The target was ferrous iron transport protein A from an Acholeplasmataceae bacterium.

Target sequence: MRRIVLPKDKKVEDCFYIENDKVITLNNLKKNQIAKVLKIDIPSSTLRRRLLDMGLTKNTEVMVVNVAPFGSPITIKLRDYQLSVRKKDLENVIVEVIS

Starting minibinder sequence: DEEVEEEVRKLLKEALKKRKNVTIYFVIKNKNGDEALFKIEFDYKEKTLDPYFIDFDGKDGRILRLFKRYFRRFFRRILRIFRRLLRQ

The two are predicted to dock like this:
Amino acid sequence: MRRIVLPKDKKVEDCFYIENDKVITLNNLKKNQIAKVLKIDIPSSTLRRRLLDMGLTKNTEVMVVNVAPFGSPITIKLRDYQLSVRKKDLENVIVEVIS
Amino acid sequence: DEEVEEEVRKLLKEALKKRKNVTIYFVIKNKNGDEALFKIEFDYKEKTLDPYFIDFDGKDGRILRLFKRYFRRFFRRILRIFRRLLRQ
């Protein structure tokens, strides 16, 4: 006879909430918005490594300071420096908008 | 949760109209600062939705299991919305 363990889901789930509208990809971050990097969701190790080497690591704050005509490249500020990055290379960098 | 479900409905309806794939990201949080990142991928050619767990920022695996259970229930509701959209 298996012992039945009562689920805690009713009480614990009342403490959860789900968000979608602030969780976007970095390529969609608008000028002057500030976001926190959550994850680089890329299976390829080459691009992922390059983005990590650029400083796009978990919990790093990033701001878009300029968007070129036609929408790419974009200039992002993070840590103590700015980078010009193709919008395409940021489409799998998951961020949470904090401003 | 109804606001998030409606936003997902709008995104899926637009993706169907434009005949394109879409990926939708979600964060589940609790009051203690635990966070889990999930996504739903829509494939236009196959007309499928697939949920994925991406990452958990926390130390308690029990909380992650509860977040995954919560997201599964949410995804089932999204699936019902999606099936209705396909019939239109």
């Amino acid at each position: 006879m298996r012992r039945i363990v009562l689920p805690k889901d009713k009480k614990v789930e009342d403490c959860f909430y789900i968000e979608n509208d602030k969780v976007i990809t970095l390529n969609n971050l608008k000028k002057n918005q500030i976001a926190k990097v959550l994850k680089i969701d890329i299976p390829s190790s080459t691009l992922r490594r390059r983005l990590l080497d650029m400083g796009l690591t978990k919990n790093t704050e990033v701001m878009v300071v300029n968007v070129a005509p036609f929408g790419s490249p974009i200039t992002i500020k993070l840590r103590d420096y700015q980078l010009s990055v193709r919008k395409k290379d940021l489409e799998n960098v998951i961020v949470e908008v904090i401003s | 949760d109804e606001e998030v479900e409606e936003e997902v409905r709008k995104l899926l309806k637009e993706a169907l109209k434009k005949r394109k794939n879409v990926t939708i990201y979600f964060v589940i949080k609790n009051k203690n600062g635990d966070e889990a990142l999930f996504k739903i991928e829509f494939d236009y050619k196959e007309k499928t939705l697939d949920p994925y767990f991406i990452d958990f920022d926390g130390k308690d695996g029990r909380i992650l299991r509860l977040f995954k259970r919560y997201f599964r229930r949410f995804f089932r509701r999204i699936l019902r919305i999606f099936r209705r959209l396909l019939r239109q």

Nothing was measured experimentally; all structures and binding effects were computational predictions.

The short version for K39I: likely worse binding. In the starting design, the first parent, Lys39 on the binder's second strand formed a salt bridge with target Asp41. Isoleucine could not supply that charge, which may explain why the mutant could not be placed reliably on the target. The parent was kept.

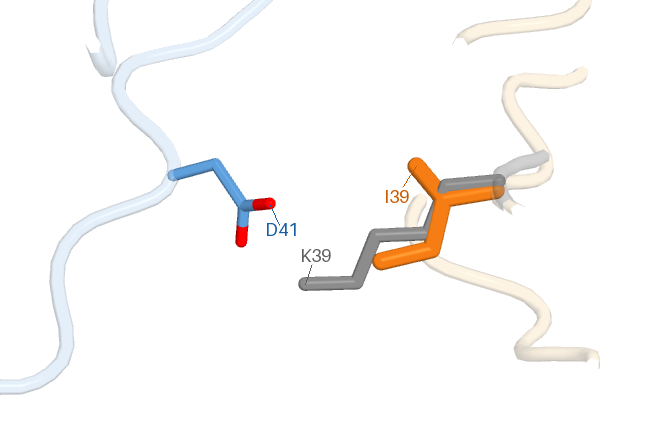
K39I laid onto the parent's pose near target Asp41, with the old side chain gray, the new one orange and target residues blue. Only one of the repeated predictions is pictured each time, with dashes for its possible hydrogen bonds; the text goes by what most predictions agree on, which may be fewer bonds.

When I24E was introduced, the predicted verdict for binding was a large improvement. Ile24, on the binder's first strand, had only grazed target Asn20, whereas glutamate hydrogen-bonded to it. A polar partner probably suited that amide better than a hydrocarbon did, even though binder Ile28 lost contact with target Phe16. This mutant became the parent.

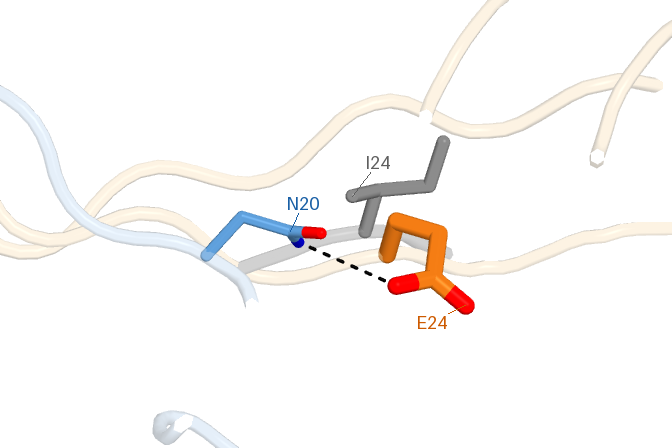
I24E beside target Asn20.

Assessed for binding to the target, the E7N, K29R, F74Y mutant was predicted to bind more strongly than the parent. On the binder's first strand, Arg29 kept lysine's backbone hydrogen bond with target Tyr17 and salt bridge with Glu96, but lost the bridge to Glu19 and the packing against Tyr17, and lay near the target's like-charged Lys36. Asn7, in the binder's first helix, newly brushed target Asn20 and Asp21, while Tyr74, in the second, rested on target Ile18 as phenylalanine had. Elsewhere, binder Glu35 traded target Lys36 for Lys58 and escaped the like charge of Glu96. No single change could be credited, and all three were carried forward.

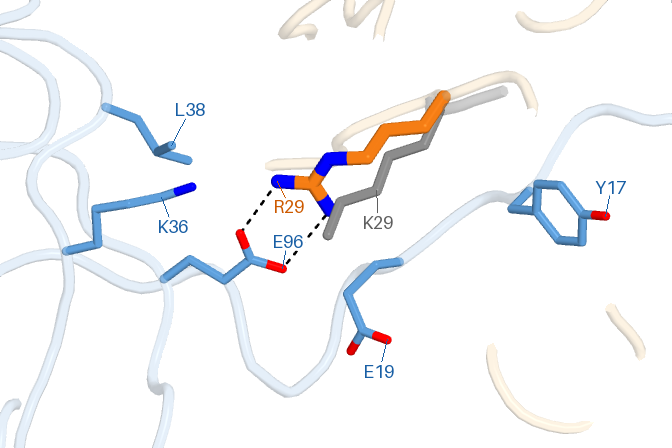
K29R with target Tyr17, Glu19, Lys36 and Glu96.

Where Y25K, F26Q, R29E and K39N were made, computed affinity fell sharply. No dependable pose emerged. In the parent, binder Tyr25 covered target Val23, Thr25 and Ile94, and binder Phe26 lay against target Ile18 and Asn20. Replacing both rings with polar side chains, while removing the positive partners of target Glu96 and Asp41, plausibly undermined packing and charge pairing together. The parent stayed.

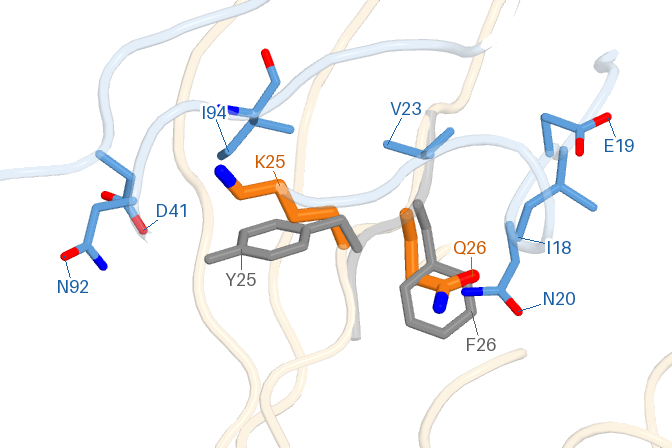
Y25K and F26Q laid onto the parent's pose near target Ile18, Asn20, Val23 and Ile94.

In short, F26L likely weakened binding. Leucine still reached target Ile18 and Asn20 from the first strand, but binder Glu24 and the backbone of Tyr25 lost their hydrogen bonds to target Asn20. The flat ring may have held this stretch in position better than a branched side chain could. The change was dropped.

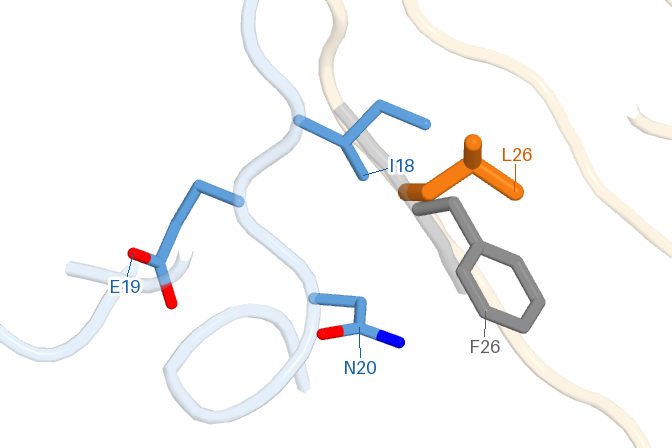
F26L with target Ile18, Glu19 and Asn20.

With Y25V, V27T, I28L and L37F introduced, the predicted verdict was severe impairment. In the parent, binder Val27 paired its backbone with target Glu19 and, like binder Tyr25, touched target Val23. Binder Ile28 met target Phe16 and Ile18, and binder Leu37 met target Leu38, Lys39 and Ile94. The mutant had no trustworthy pose, perhaps because so much of this largely nonpolar surface was reshaped at once. None of the changes was kept.

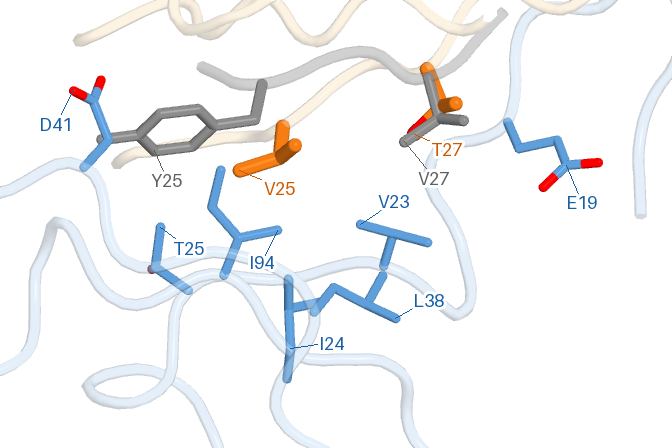
Y25V and V27T with target Glu19, Val23, Thr25 and Ile94.

The D1K, F26I, Y74R mutant was modelled as binding the target less strongly than the parent. Binder Ile26 kept contact with target Ile18 but not Asn20, and the backbone bond from binder Tyr25 to that asparagine disappeared again. Binder Arg74 still lay against target Ile18, while the terminal Lys1 lost aspartate's faint contact with it. The resemblance to F26L suggested that the missing ring at position 26 contributed, though it was not isolated here. The parent was retained.

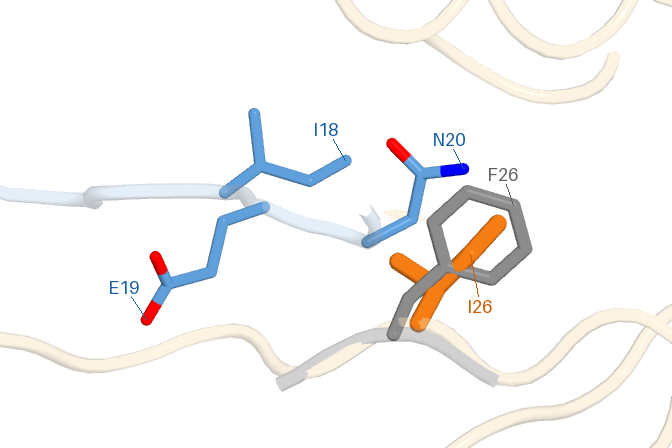
F26I with target Ile18, Glu19 and Asn20.

Where D1S, I28V, I54L and D60S were made, predicted affinity climbed. On the binder's third strand, Leu54 settled against target Lys39 and Asp41, which isoleucine had only skimmed, and neighbouring binder Asp55 switched its salt bridge from target Lys39 to Lys58. The smaller Val28 preserved the contacts with target Phe16 and Ile18, and binder loop positions 1 and 60 made little or no contact before or after. A better fit for leucine was a plausible but unisolated explanation. All four changes entered the parent.

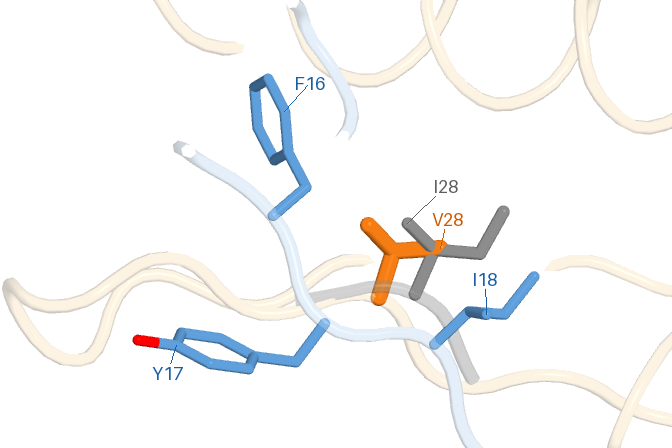
I28V with target Phe16, Tyr17 and Ile18.

The short version for V27Y: likely much worse binding. Tyrosine kept valine's backbone pairing with target Glu19 and contact with Val23, and also reached target Leu38 and Glu96. However, binder Tyr25 lost its backbone bond to target Asn20. The bulky ring may have disturbed the paired strands at a cost its extra contacts could not repay. The parent kept Val27.

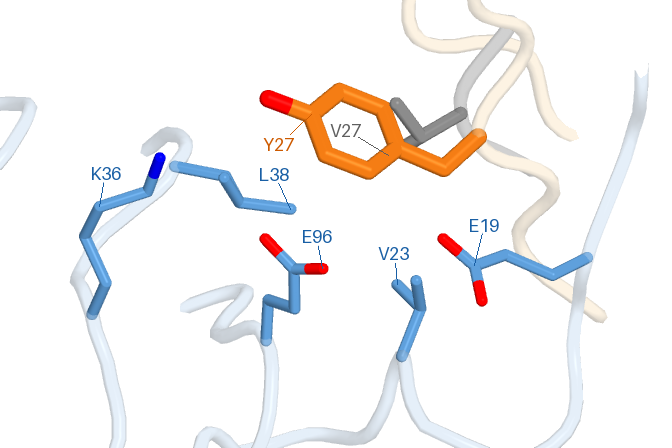
V27Y with target Glu19, Val23, Leu38 and Glu96.

When L54A was introduced, the computed verdict for binding was impairment. Alanine made a backbone hydrogen bond to target Lys39 but gave up leucine's packing against that residue and Asp41. A methyl group was apparently too small to cover this patch, and the parent kept Leu54.

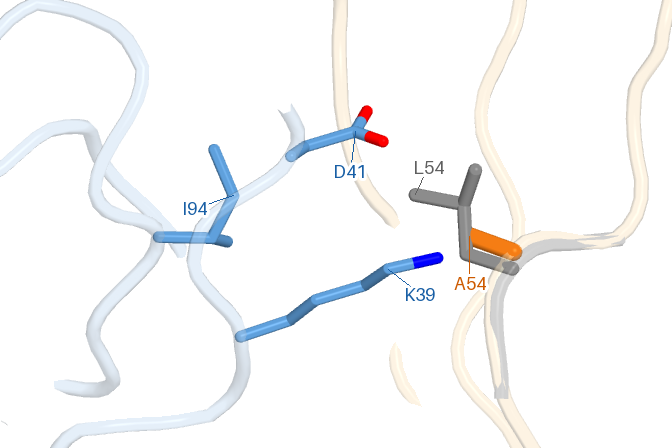
L54A with target Lys39, Asp41 and Ile94.

For the V27I, D57Y, Y70E mutant, binding was expected to be weaker than the parent's. Binder Ile27 added contacts with target Leu38 and Glu96, but Tyr57 on the third strand exchanged a salt bridge with target Lys58 for a glancing touch. In the binder's second helix, Tyr70 had spanned target Val12, Glu13, Phe16 and Ile18, whereas glutamate reached only Phe16. Lost charge pairing, poorer nonpolar cover or crowding at position 27 could each have contributed. The mutant was set aside.

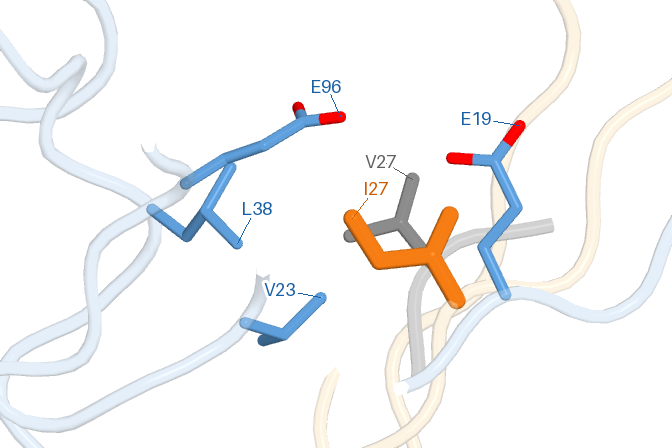
V27I with target Glu19, Val23, Leu38 and Glu96.

Where Y25L, L54E, K59L and I63R were made, modelled affinity dropped steeply. No reliable complex was obtained. Leucine could not reproduce the hydrogen bond from binder Tyr25 to target Asp41, and Glu54 put a negative charge where leucine had rested on that same aspartate, possibly repelling it. Binder Lys59, in a loop, and Ile63, in the second helix, had made no consistent target contact. The parent was unchanged.

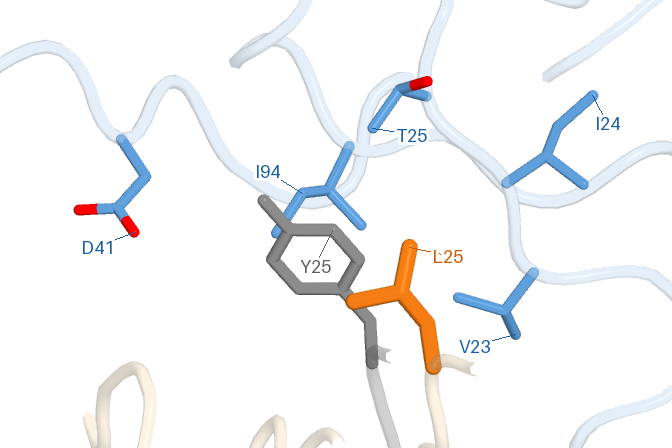
Y25L with target Val23, Thr25, Asp41 and Ile94.

In brief, K39N, L54N and D55T together likely made binding much worse. Binder Asn39 lost the salt bridge to target Asp41, and binder Thr55 lost the one to target Lys58, leaning on target Lys39 instead. Binder Asn54 replaced leucine's packing with a hydrogen bond to target Lys39. Neutral polar groups seemed poor substitutes for charge and bulk, consistent with K39I and L54A. The changes were discarded.

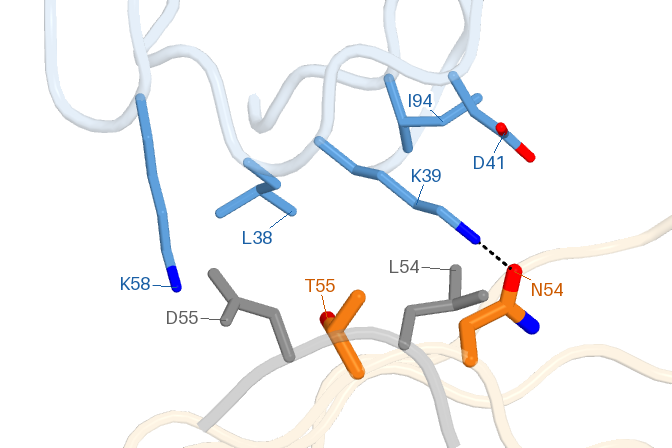
L54N and D55T with target Lys39, Asp41 and Lys58.

With Y70F introduced, the predicted verdict was essentially no change. Phenylalanine stayed on target Phe16 and Ile18 while losing tyrosine's contacts with Val12 and Glu13 in the target's helix. This suggested that the ring mattered more than the hydroxyl. The parent kept Tyr70.

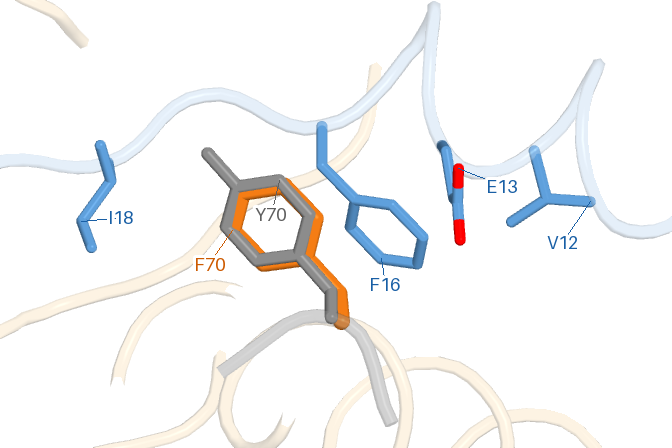
Y70F with target Val12, Glu13, Phe16 and Ile18.

The E24R, K39F, Y70F, R77G mutant was predicted to bind far less strongly than the parent. Binder Arg24 and Phe39 made no stable contact, forfeiting the hydrogen bond to target Asn20 and the salt bridge to Asp41, and binder Tyr25 lost its backbone bond too. In the binder's second helix, Phe70 touched target Leu6 and Phe16, and Gly77 lost a marginal contact with target Glu13. Since Y70F alone had been tolerated, the polar losses were likelier causes, although glycine might also have loosened the helix. The parent stood.

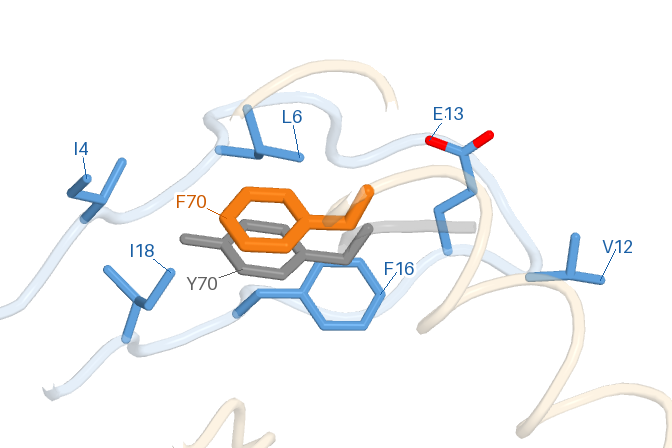
Y70F with target Ile4, Leu6, Val12, Glu13, Phe16 and Ile18.

Where V4T, L11V, R29E and L66M were made, expected affinity fell a long way. Binder Glu29 kept the backbone bond with target Tyr17, but lost arginine's salt bridges in this parent, to target Glu19 and Glu96, and sat near the latter's negative charge. In the binder's first helix, Thr4 lost valine's contacts with target Ile18 and Asn20, while position 11 stayed off the interface. Met66, in the second, pressed closer to target Phe16, and the overall pose shifted. Charge reversal was a plausible cause, but was never tested alone. The mutant was not kept.

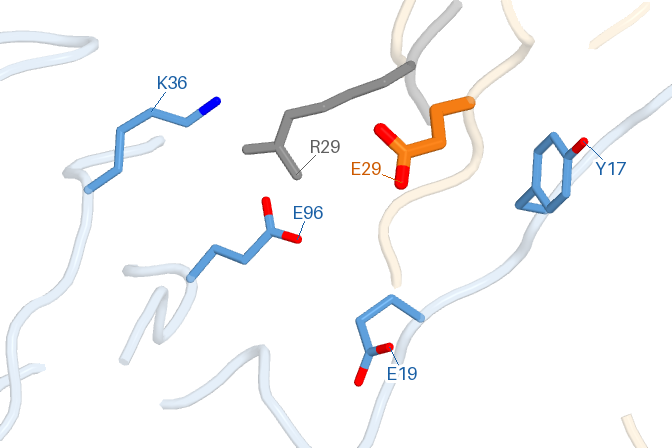
R29E with target Tyr17, Glu19, Lys36 and Glu96.

The best design carried D1S, E7N, I24E, I28V, K29R, I54L, D60S and F74Y, and was predicted to bind far better than the start, with a confidently modelled interface.

Final sequence: SEEVEENVRKLLKEALKKRKNVTEYFVVRNKNGDEALFKIEFDYKEKTLDPYFLDFDGKSGRILRLFKRYFRRYFRRILRIFRRLLRQ

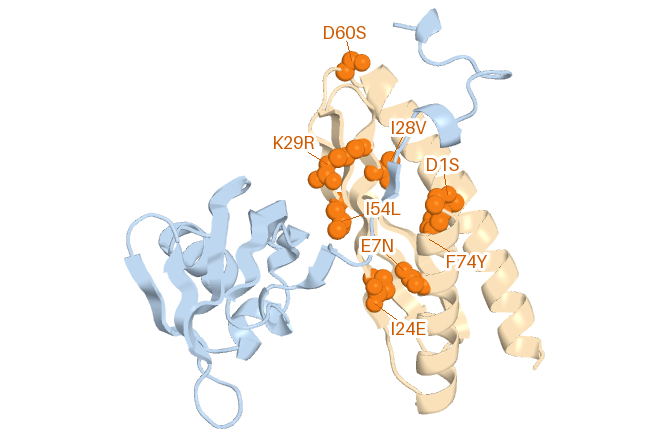
The final complex, with the target pale blue, the binder pale orange and side chains that differ from the start as orange spheres.

Overall, the predictions favored a binder whose first strand lay along the target's, with backbone bonds from binder positions 25, 27 and 29 to target Asn20, Glu19 and Tyr17. On that strand they favored glutamate at 24 to hydrogen-bond with target Asn20, phenylalanine at 26 and a compact valine at 27. Binder Tyr25 and Leu37 covered the patch around target Ile94, while binder Val28 and the second helix's aromatic rings covered target Phe16 and Ile18, with either tyrosine or phenylalanine serving at 70.

Around this core, the predictions favored leucine's bulk at binder position 54 and complementary charges: lysine at 39 for target Asp41 and, judging only from combined changes, a positive residue at 29 for target Glu19 and Glu96 and aspartates at 55 and 57 for target Lys58. They disfavored removing or reversing those charges, trading the ring at 26 for a branched side chain, placing a large ring at 27, and changes that broke the backbone bond to target Asn20.